Fitting a nanobody to an archaeal NUDIX protein

An acidic loop lies beside a cluster of aromatic side chains at this site on a NUDIX domain-containing protein from Candidatus Aenigmatarchaeota archaeon. A binder that spans both must displace water from two quite different surfaces. Every structure and outcome here is computed rather than measured, and changes in predicted binding reflect how a structure prediction model scores each variant's interface.

Target sequence: MKIPRIVASVILKKENKILLVKEVLEDFNEHWIFPGGGVDFGETIFDAAKREVKEEIGLDIEIKEFLGFKEAIFPKYDYHTLIFFFMAEPLNNKIIKSDKILDARYFTKEEIKNLKLVQSAEWILEDVYKKGILG

Starting nanobody: QVQLVESGGGLVRTGGSLRLSCAASGSIGSKYVTKWYRQAPGLQREWIATISSNGKTYYASSVEGRFTGSRENEETVYLYLNNLEPEDTAVYYCEVVFGGGWISYWGQGTQVTVSS

In silico complex, binder last:
């Protein structure tokens, strides 16, 4: 039985910047993406968001706002994902990235313009900008 | 329909070597990333290696220098495990990622057991 995958993504804000992580996600290209990942059976989407950020970059977070969701459906590949995204603030400041993460940094809105983003991150950023999260 | 099969696991003594393979079939093209993970009993799944479509490789610090990934062809990636230690005992999984990072598939895993 095929069911949609559920993903939690985190817009982690500190001052007027948001955190992105760099990962190899397409061919030999390195792309920036929001931290996050799949929701495990039996955990809430809030717990998944906190767990994924802790695992990837070592930060504890406080969820501040549910910003919305995006739905990606590619029938050719039997692919269906719901991406829930939240605005959050860090509870500590020392980034300890896992080895899978090539880089993790906070960026201003202007700095983001120069980044190579995965398509899902571009899609979520449209909503982030509409909500004025980065002024 | 994409199918992803890991193979090459088994029982080996400390200091030994194995070659794992990850074979992807279906109509996903040639531009995909293969990632390797392992999961020991009671532990979280650990990323260990990434191999791009043109063979560029990335490794976790825990395996760098001992494990080597290579792309054999458009369908098959190998992971060579050398100087194996009991701590390398785990189920090894591959993941392929494509479609701009949106689409991923996972294999069923292959067991590696390293005896002292």

Numbering runs sequentially along each chain, without an antibody scheme, and residues belong to the nanobody unless marked as the target's. Initially, the binding loops CDR1 and CDR2 meet the target's acidic stretch from Glu23 to Glu30, while CDR3 meets the target's Phe74, Tyr77 and Tyr79. Each step makes one mutation in the working design, the best so far.

Valine in place of Thr34, in CDR1, scores about level with the starting design and is set aside. Neither side chain makes lasting contact with the target, so exchanging a hydroxyl for a methyl group probably matters little to the interface.

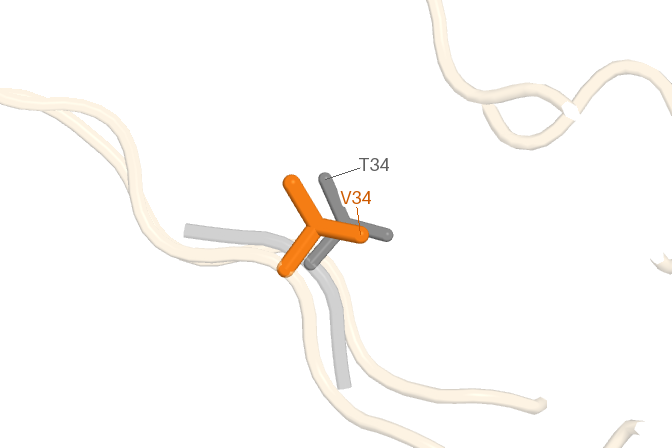
Valine in place of Thr34, with the old side chain gray and the new one orange; target residues, blue in other close-ups, are too distant to appear. These views use one predicted model apiece and draw its polar contacts as dashes; the text counts only contacts that most of the models share.

Phenylalanine in place of Tyr105, in CDR3, outperforms the working design in silico and is kept. Tyrosine rests against target Tyr77 and hydrogen-bonds to its backbone. Phenylalanine gives up that bond but touches both target Tyr77 and Tyr79, and the Ser104 backbone gains a hydrogen bond to the latter. Losing the hydroxyl may let the ring settle better among these aromatics.

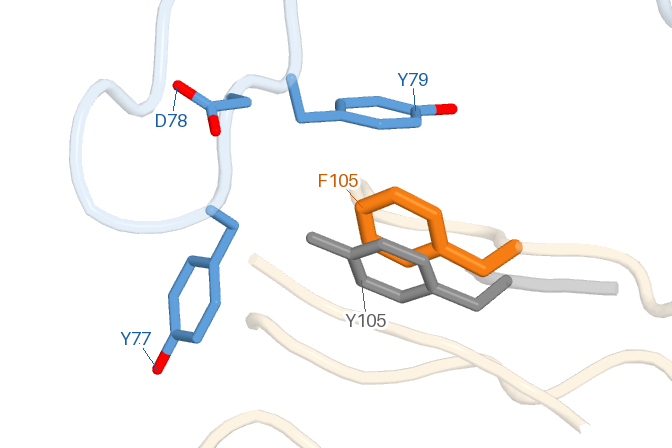
Phenylalanine in place of Tyr105, beside target Tyr77, Asp78 and Tyr79.

Asparagine in place of Ile103, also in CDR3, is far inferior by the score. Isoleucine lies against target Phe74, Tyr77 and Tyr79, whereas the variant cannot be placed reliably. A polar amide is probably a poor substitute for hydrocarbon among these rings, and isoleucine stays.

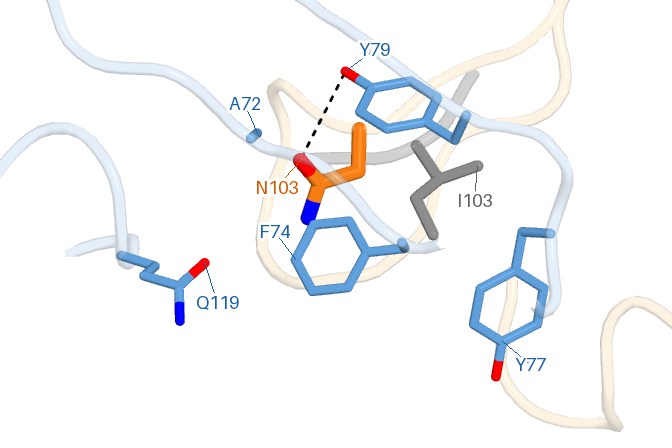
Asparagine in place of Ile103, near target Phe74, Tyr77 and Tyr79.

With glutamine in place of Lys35, in CDR1, the design underperforms badly in silico. Lysine, which is retained, forms a salt bridge with target Glu23 and a hydrogen bond to the target's Val24 backbone. The variant's binding geometry is uncertain, plausibly because neutral glutamine cannot supply the charge pairing.

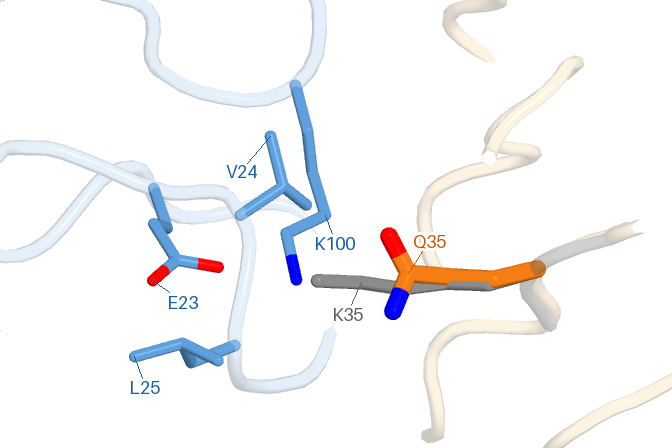
Glutamine in place of Lys35, overlaid on the earlier design's pose near target Glu23 and Val24.

Arginine in place of Phe105 is inferior by the score and is dropped. The ring's packing against target Tyr77 and Tyr79 gives way to a complex with no dependable arrangement. A flexible, charged side chain seems less suited to this spot than a plain ring.

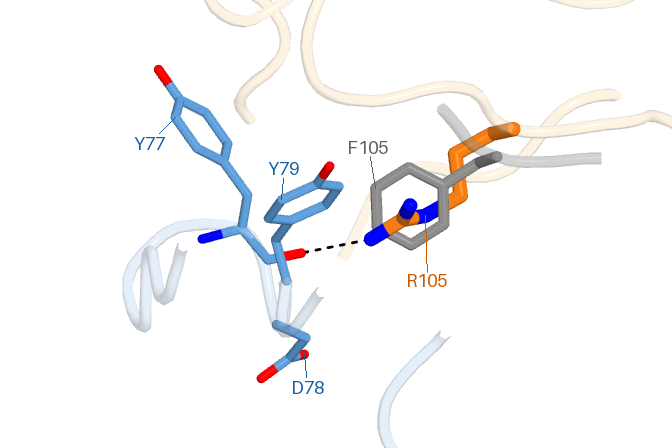
Arginine in place of Phe105, with target Tyr77, Asp78 and Tyr79.

Tyrosine in place of Ile103 underperforms in silico, so isoleucine remains. Both touch target Phe74, Tyr77 and Tyr79, but other contacts shift. Despite some gains, Lys56 loses its salt bridge to target Glu30 and Trp102 leaves target Thr81. The larger ring may fit only by nudging the whole nanobody.

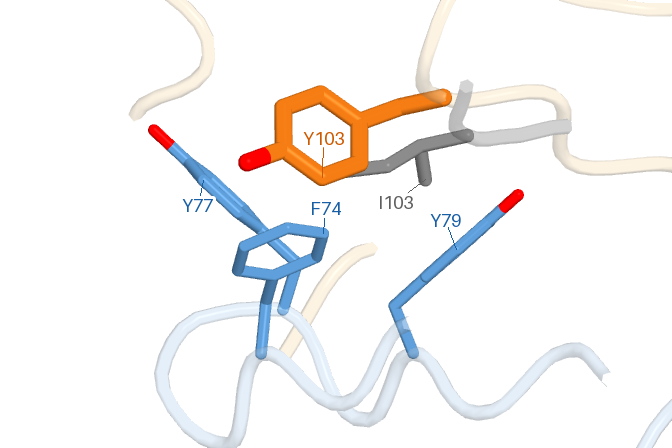
Tyrosine in place of Ile103, among target Phe74, Tyr77 and Tyr79.

Leucine in place of Phe98, in CDR3, is comparable by the score and is not adopted. Either residue leans on target Tyr77, suggesting that this contact does not require a ring. A hydrogen bond from the Trp102 backbone to target Tyr79 disappears at no evident cost.

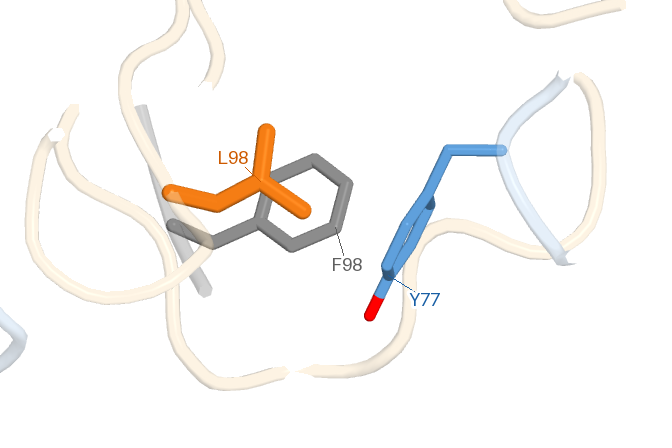
Leucine in place of Phe98, next to target Tyr77.

Leucine in place of Gly99, the next CDR3 position, is superior by the score and joins the working design. Glycine has no persistent partner, while leucine reaches target Phe74 and Tyr77, probably covering more nonpolar surface. New backbone hydrogen bonds, from Lys31 to target Asp27 and from Gly100 to target Glu26, may also contribute.

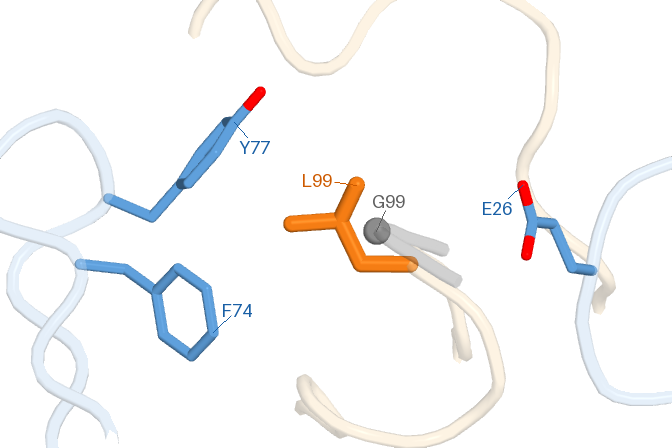
Leucine in place of Gly99, with target Glu26, Phe74 and Tyr77.

Serine in place of Val33, in CDR1, underperforms by a wide margin in silico and is discarded. Valine nestles along the target loop from Val24 to Asp27; with serine, the model finds no convincing placement. Although acidic, this loop apparently offers carbon surface that a small polar residue covers poorly.

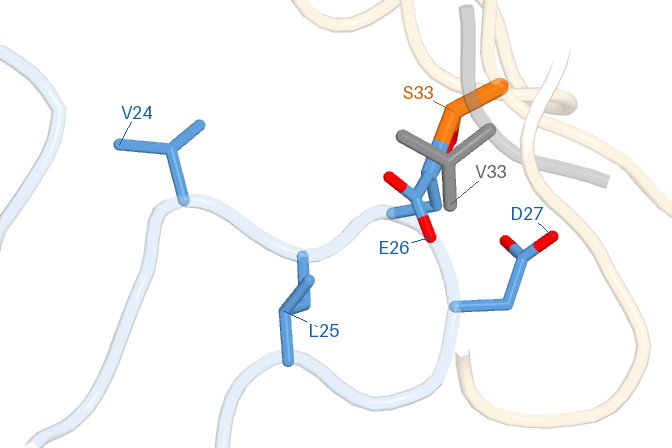
Serine in place of Val33, along target Val24 to Asp27.

Glutamine in place of Val33 is also far inferior by the score, and valine stays. An uncertain complex again replaces valine's fit against the target loop. Since glutamine is longer than valine, lost bulk alone seems unlikely to explain both results; polarity or shape probably matters.

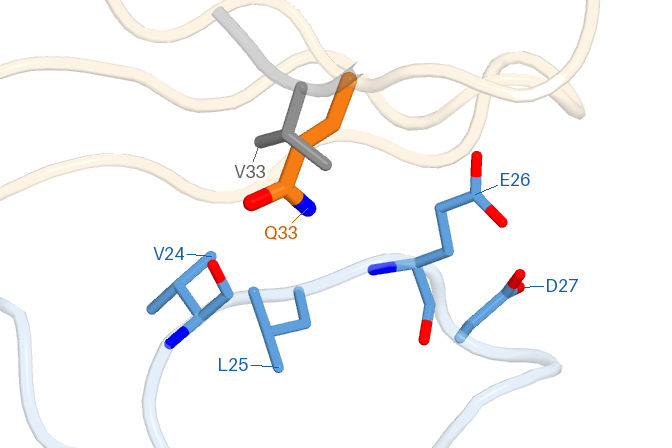
Glutamine in place of Val33, along target Val24 to Asp27.

With histidine in place of Gly100, in CDR3, the design greatly underperforms in silico. Glycine bonds to target Glu26 through its backbone. Histidine also hydrogen-bonds to that residue and presses against it and target Gln119, but backbone bonds vanish between Gly101 and target Leu25 and between Lys31 and target Asp27. Glycine, which stays, may allow a close approach that a side chain obstructs.

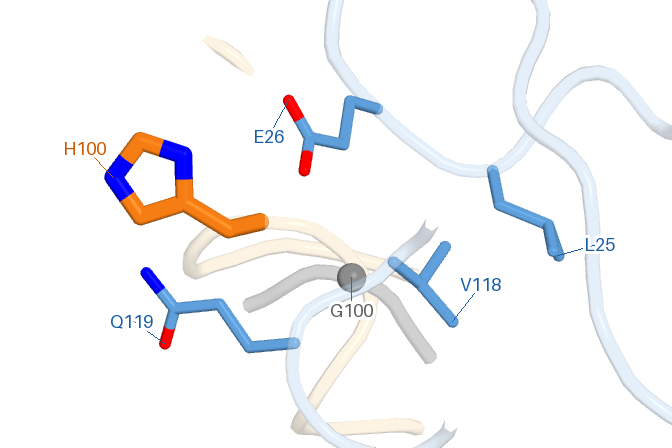
Histidine in place of Gly100, near target Leu25, Glu26 and Gln119.

Glutamine in place of Tyr58, in CDR2, is inferior by the score and is left behind. Tyrosine touches target Val24 and Leu102 and hydrogen-bonds to target Glu30. Glutamine turns instead to the backbone of target Asp99 and Lys100, while contacts with target Asp27 are lost elsewhere. Its new hydrogen bonds apparently do not repay the lost packing.

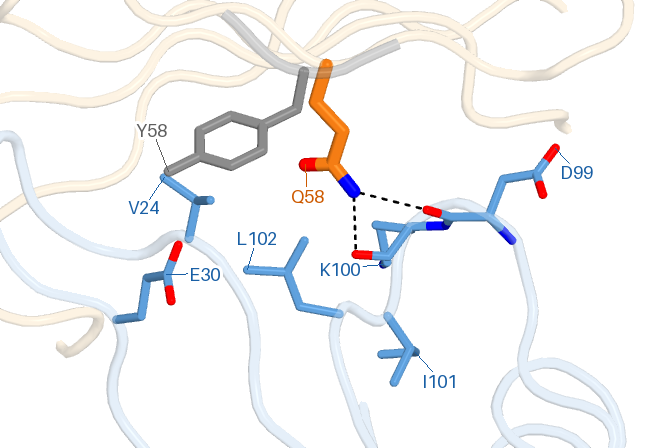
Glutamine in place of Tyr58, with target Val24, Glu30, Asp99, Lys100 and Leu102.

Glutamate in place of Ser52, in CDR2, underperforms severely in silico. Serine sits against target Phe28. Glutamate hydrogen-bonds to that residue's backbone but brings its negative charge close to target Asp27, which Lys31 no longer touches. Repulsion is the likely cause, and serine is retained.

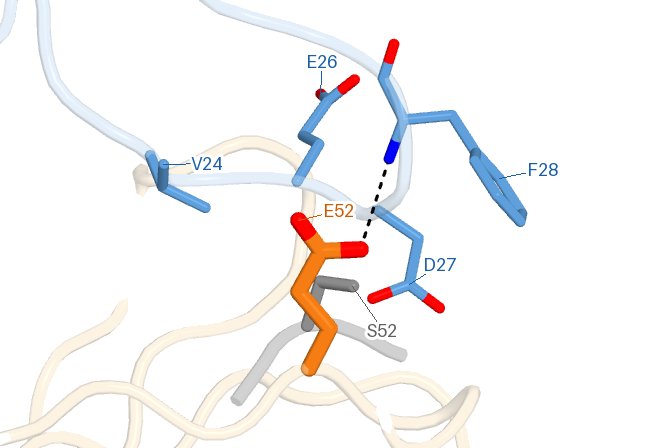
Glutamate in place of Ser52, near target Val24, Asp27 and Phe28.

Methionine in place of Phe98 outperforms the working design in silico and is carried forward. Both touch target Tyr77, as leucine does, so the direct contact does not explain the gain. Elsewhere, Lys31 trades its backbone bond with target Asp27 for a salt bridge, Gly101 bonds to target Arg5 and Trp102 reaches target Lys70, while some packing on the acidic loop is lost. Methionine's flexibility may permit this adjustment.

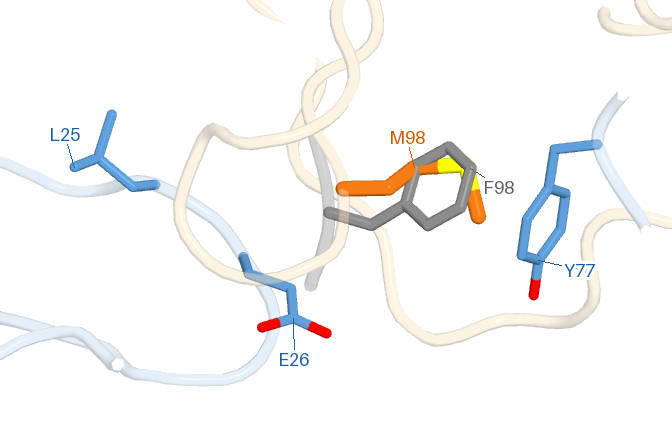
Methionine in place of Phe98, with target Leu25, Glu26 and Tyr77.

Serine in place of Ile103 is far inferior by the score and is rejected. Without isoleucine against target Phe74, Tyr77 and Tyr79, the nanobody's position becomes doubtful. Taken with asparagine and tyrosine, this suggests a preference for a medium-sized nonpolar residue.

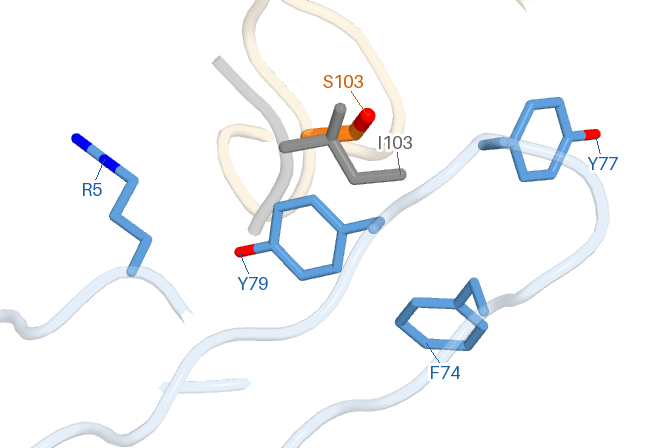
Serine in place of Ile103, near target Phe74, Tyr77 and Tyr79.

Lysine in place of Tyr58 roughly ties in silico, leaving the working design unchanged. Of tyrosine's partners, it keeps target Leu102 and loses target Val24 and Glu30. Its hydrocarbon stem may preserve enough of the packing that glutamine abandons.

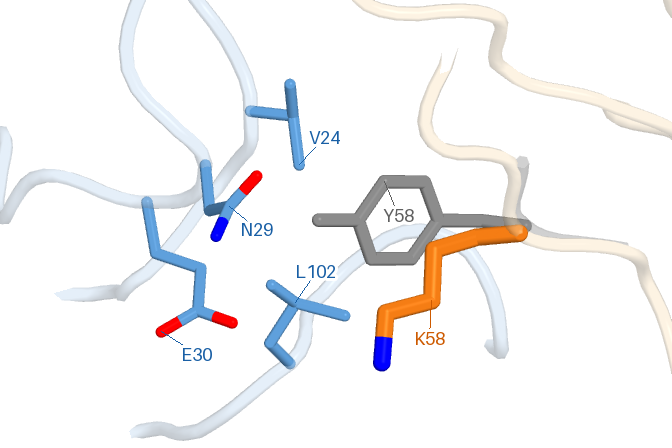
Lysine in place of Tyr58, with target Val24, Glu30 and Leu102.

Asparagine in place of Ser53, in CDR2, is superior by the score and is adopted. Serine at this stage only rests against target Asp27. Asparagine keeps that contact and adds a hydrogen bond to the target's Phe28 backbone, while Val33 regains target Asp27 and Ser52 regains target Phe28. A neutral amide probably helps secure the loop without repelling its acids.

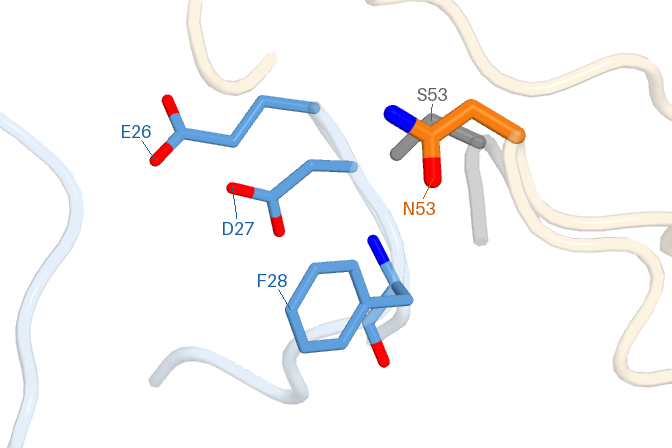
Asparagine in place of Ser53, beside target Glu26, Asp27 and Phe28.

Phenylalanine in place of Val33 underperforms heavily in silico and is not kept. Valine fits along target Val24 to Asp27, but the ring yields no trustworthy arrangement. Nonpolar character alone seems insufficient here, perhaps because space is tight.

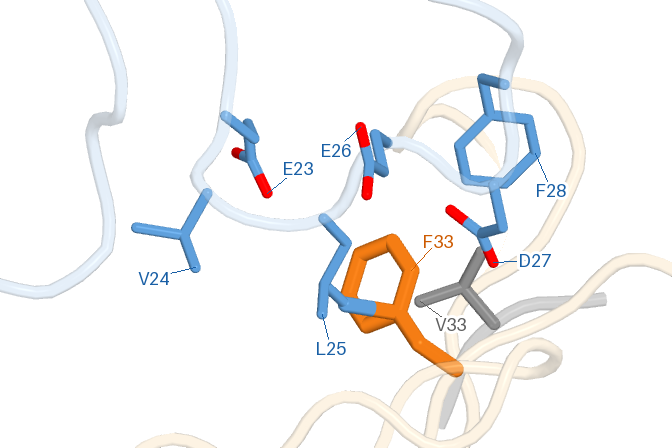
Phenylalanine in place of Val33, along target Glu23 to Phe28.

The best design overall carries Asn53, Met98, Leu99 and Phe105. It far outperforms the starting nanobody in silico, and its interface is predicted with confidence.

Final nanobody: QVQLVESGGGLVRTGGSLRLSCAASGSIGSKYVTKWYRQAPGLQREWIATISNNGKTYYASSVEGRFTGSRENEETVYLYLNNLEPEDTAVYYCEVVMLGGWISFWGQGTQVTVSS

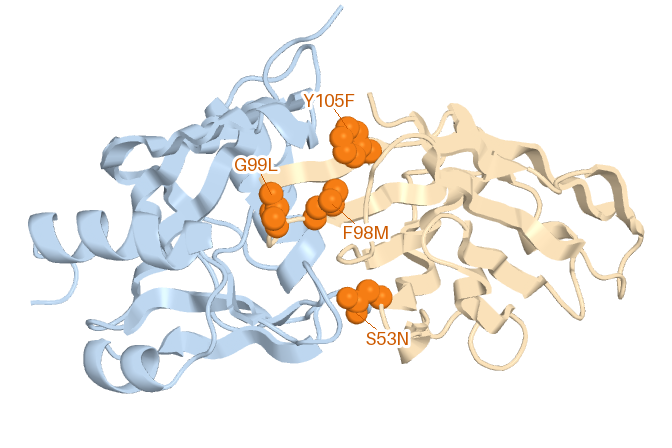
The final complex, with the target pale blue, the nanobody pale orange and side chains that differ from the start as orange spheres.

Against the target's Phe74, Tyr77 and Tyr79, the predictions favor a nonpolar CDR3 face: flexible methionine at 98, leucine at 99, medium-sized isoleucine at 103 and a plain ring at 105, with glycine at 100 apparently allowing a close fit. Trp102 packs broadly, including against target Phe74, Ile83 and Trp123, although no mutation tests its importance.

Along the target's acidic stretch, they favor compact, nonpolar valine at 33, a positive charge at 35 for target Glu23, a small neutral residue at 52, an amide at 53 and a side chain at 58 that reaches target Leu102. They disfavor polar or bulky replacements at 33 and 103, glutamine at 35 or 58, histidine at 100, arginine at 105, and negative charge at 52 beside target Asp27.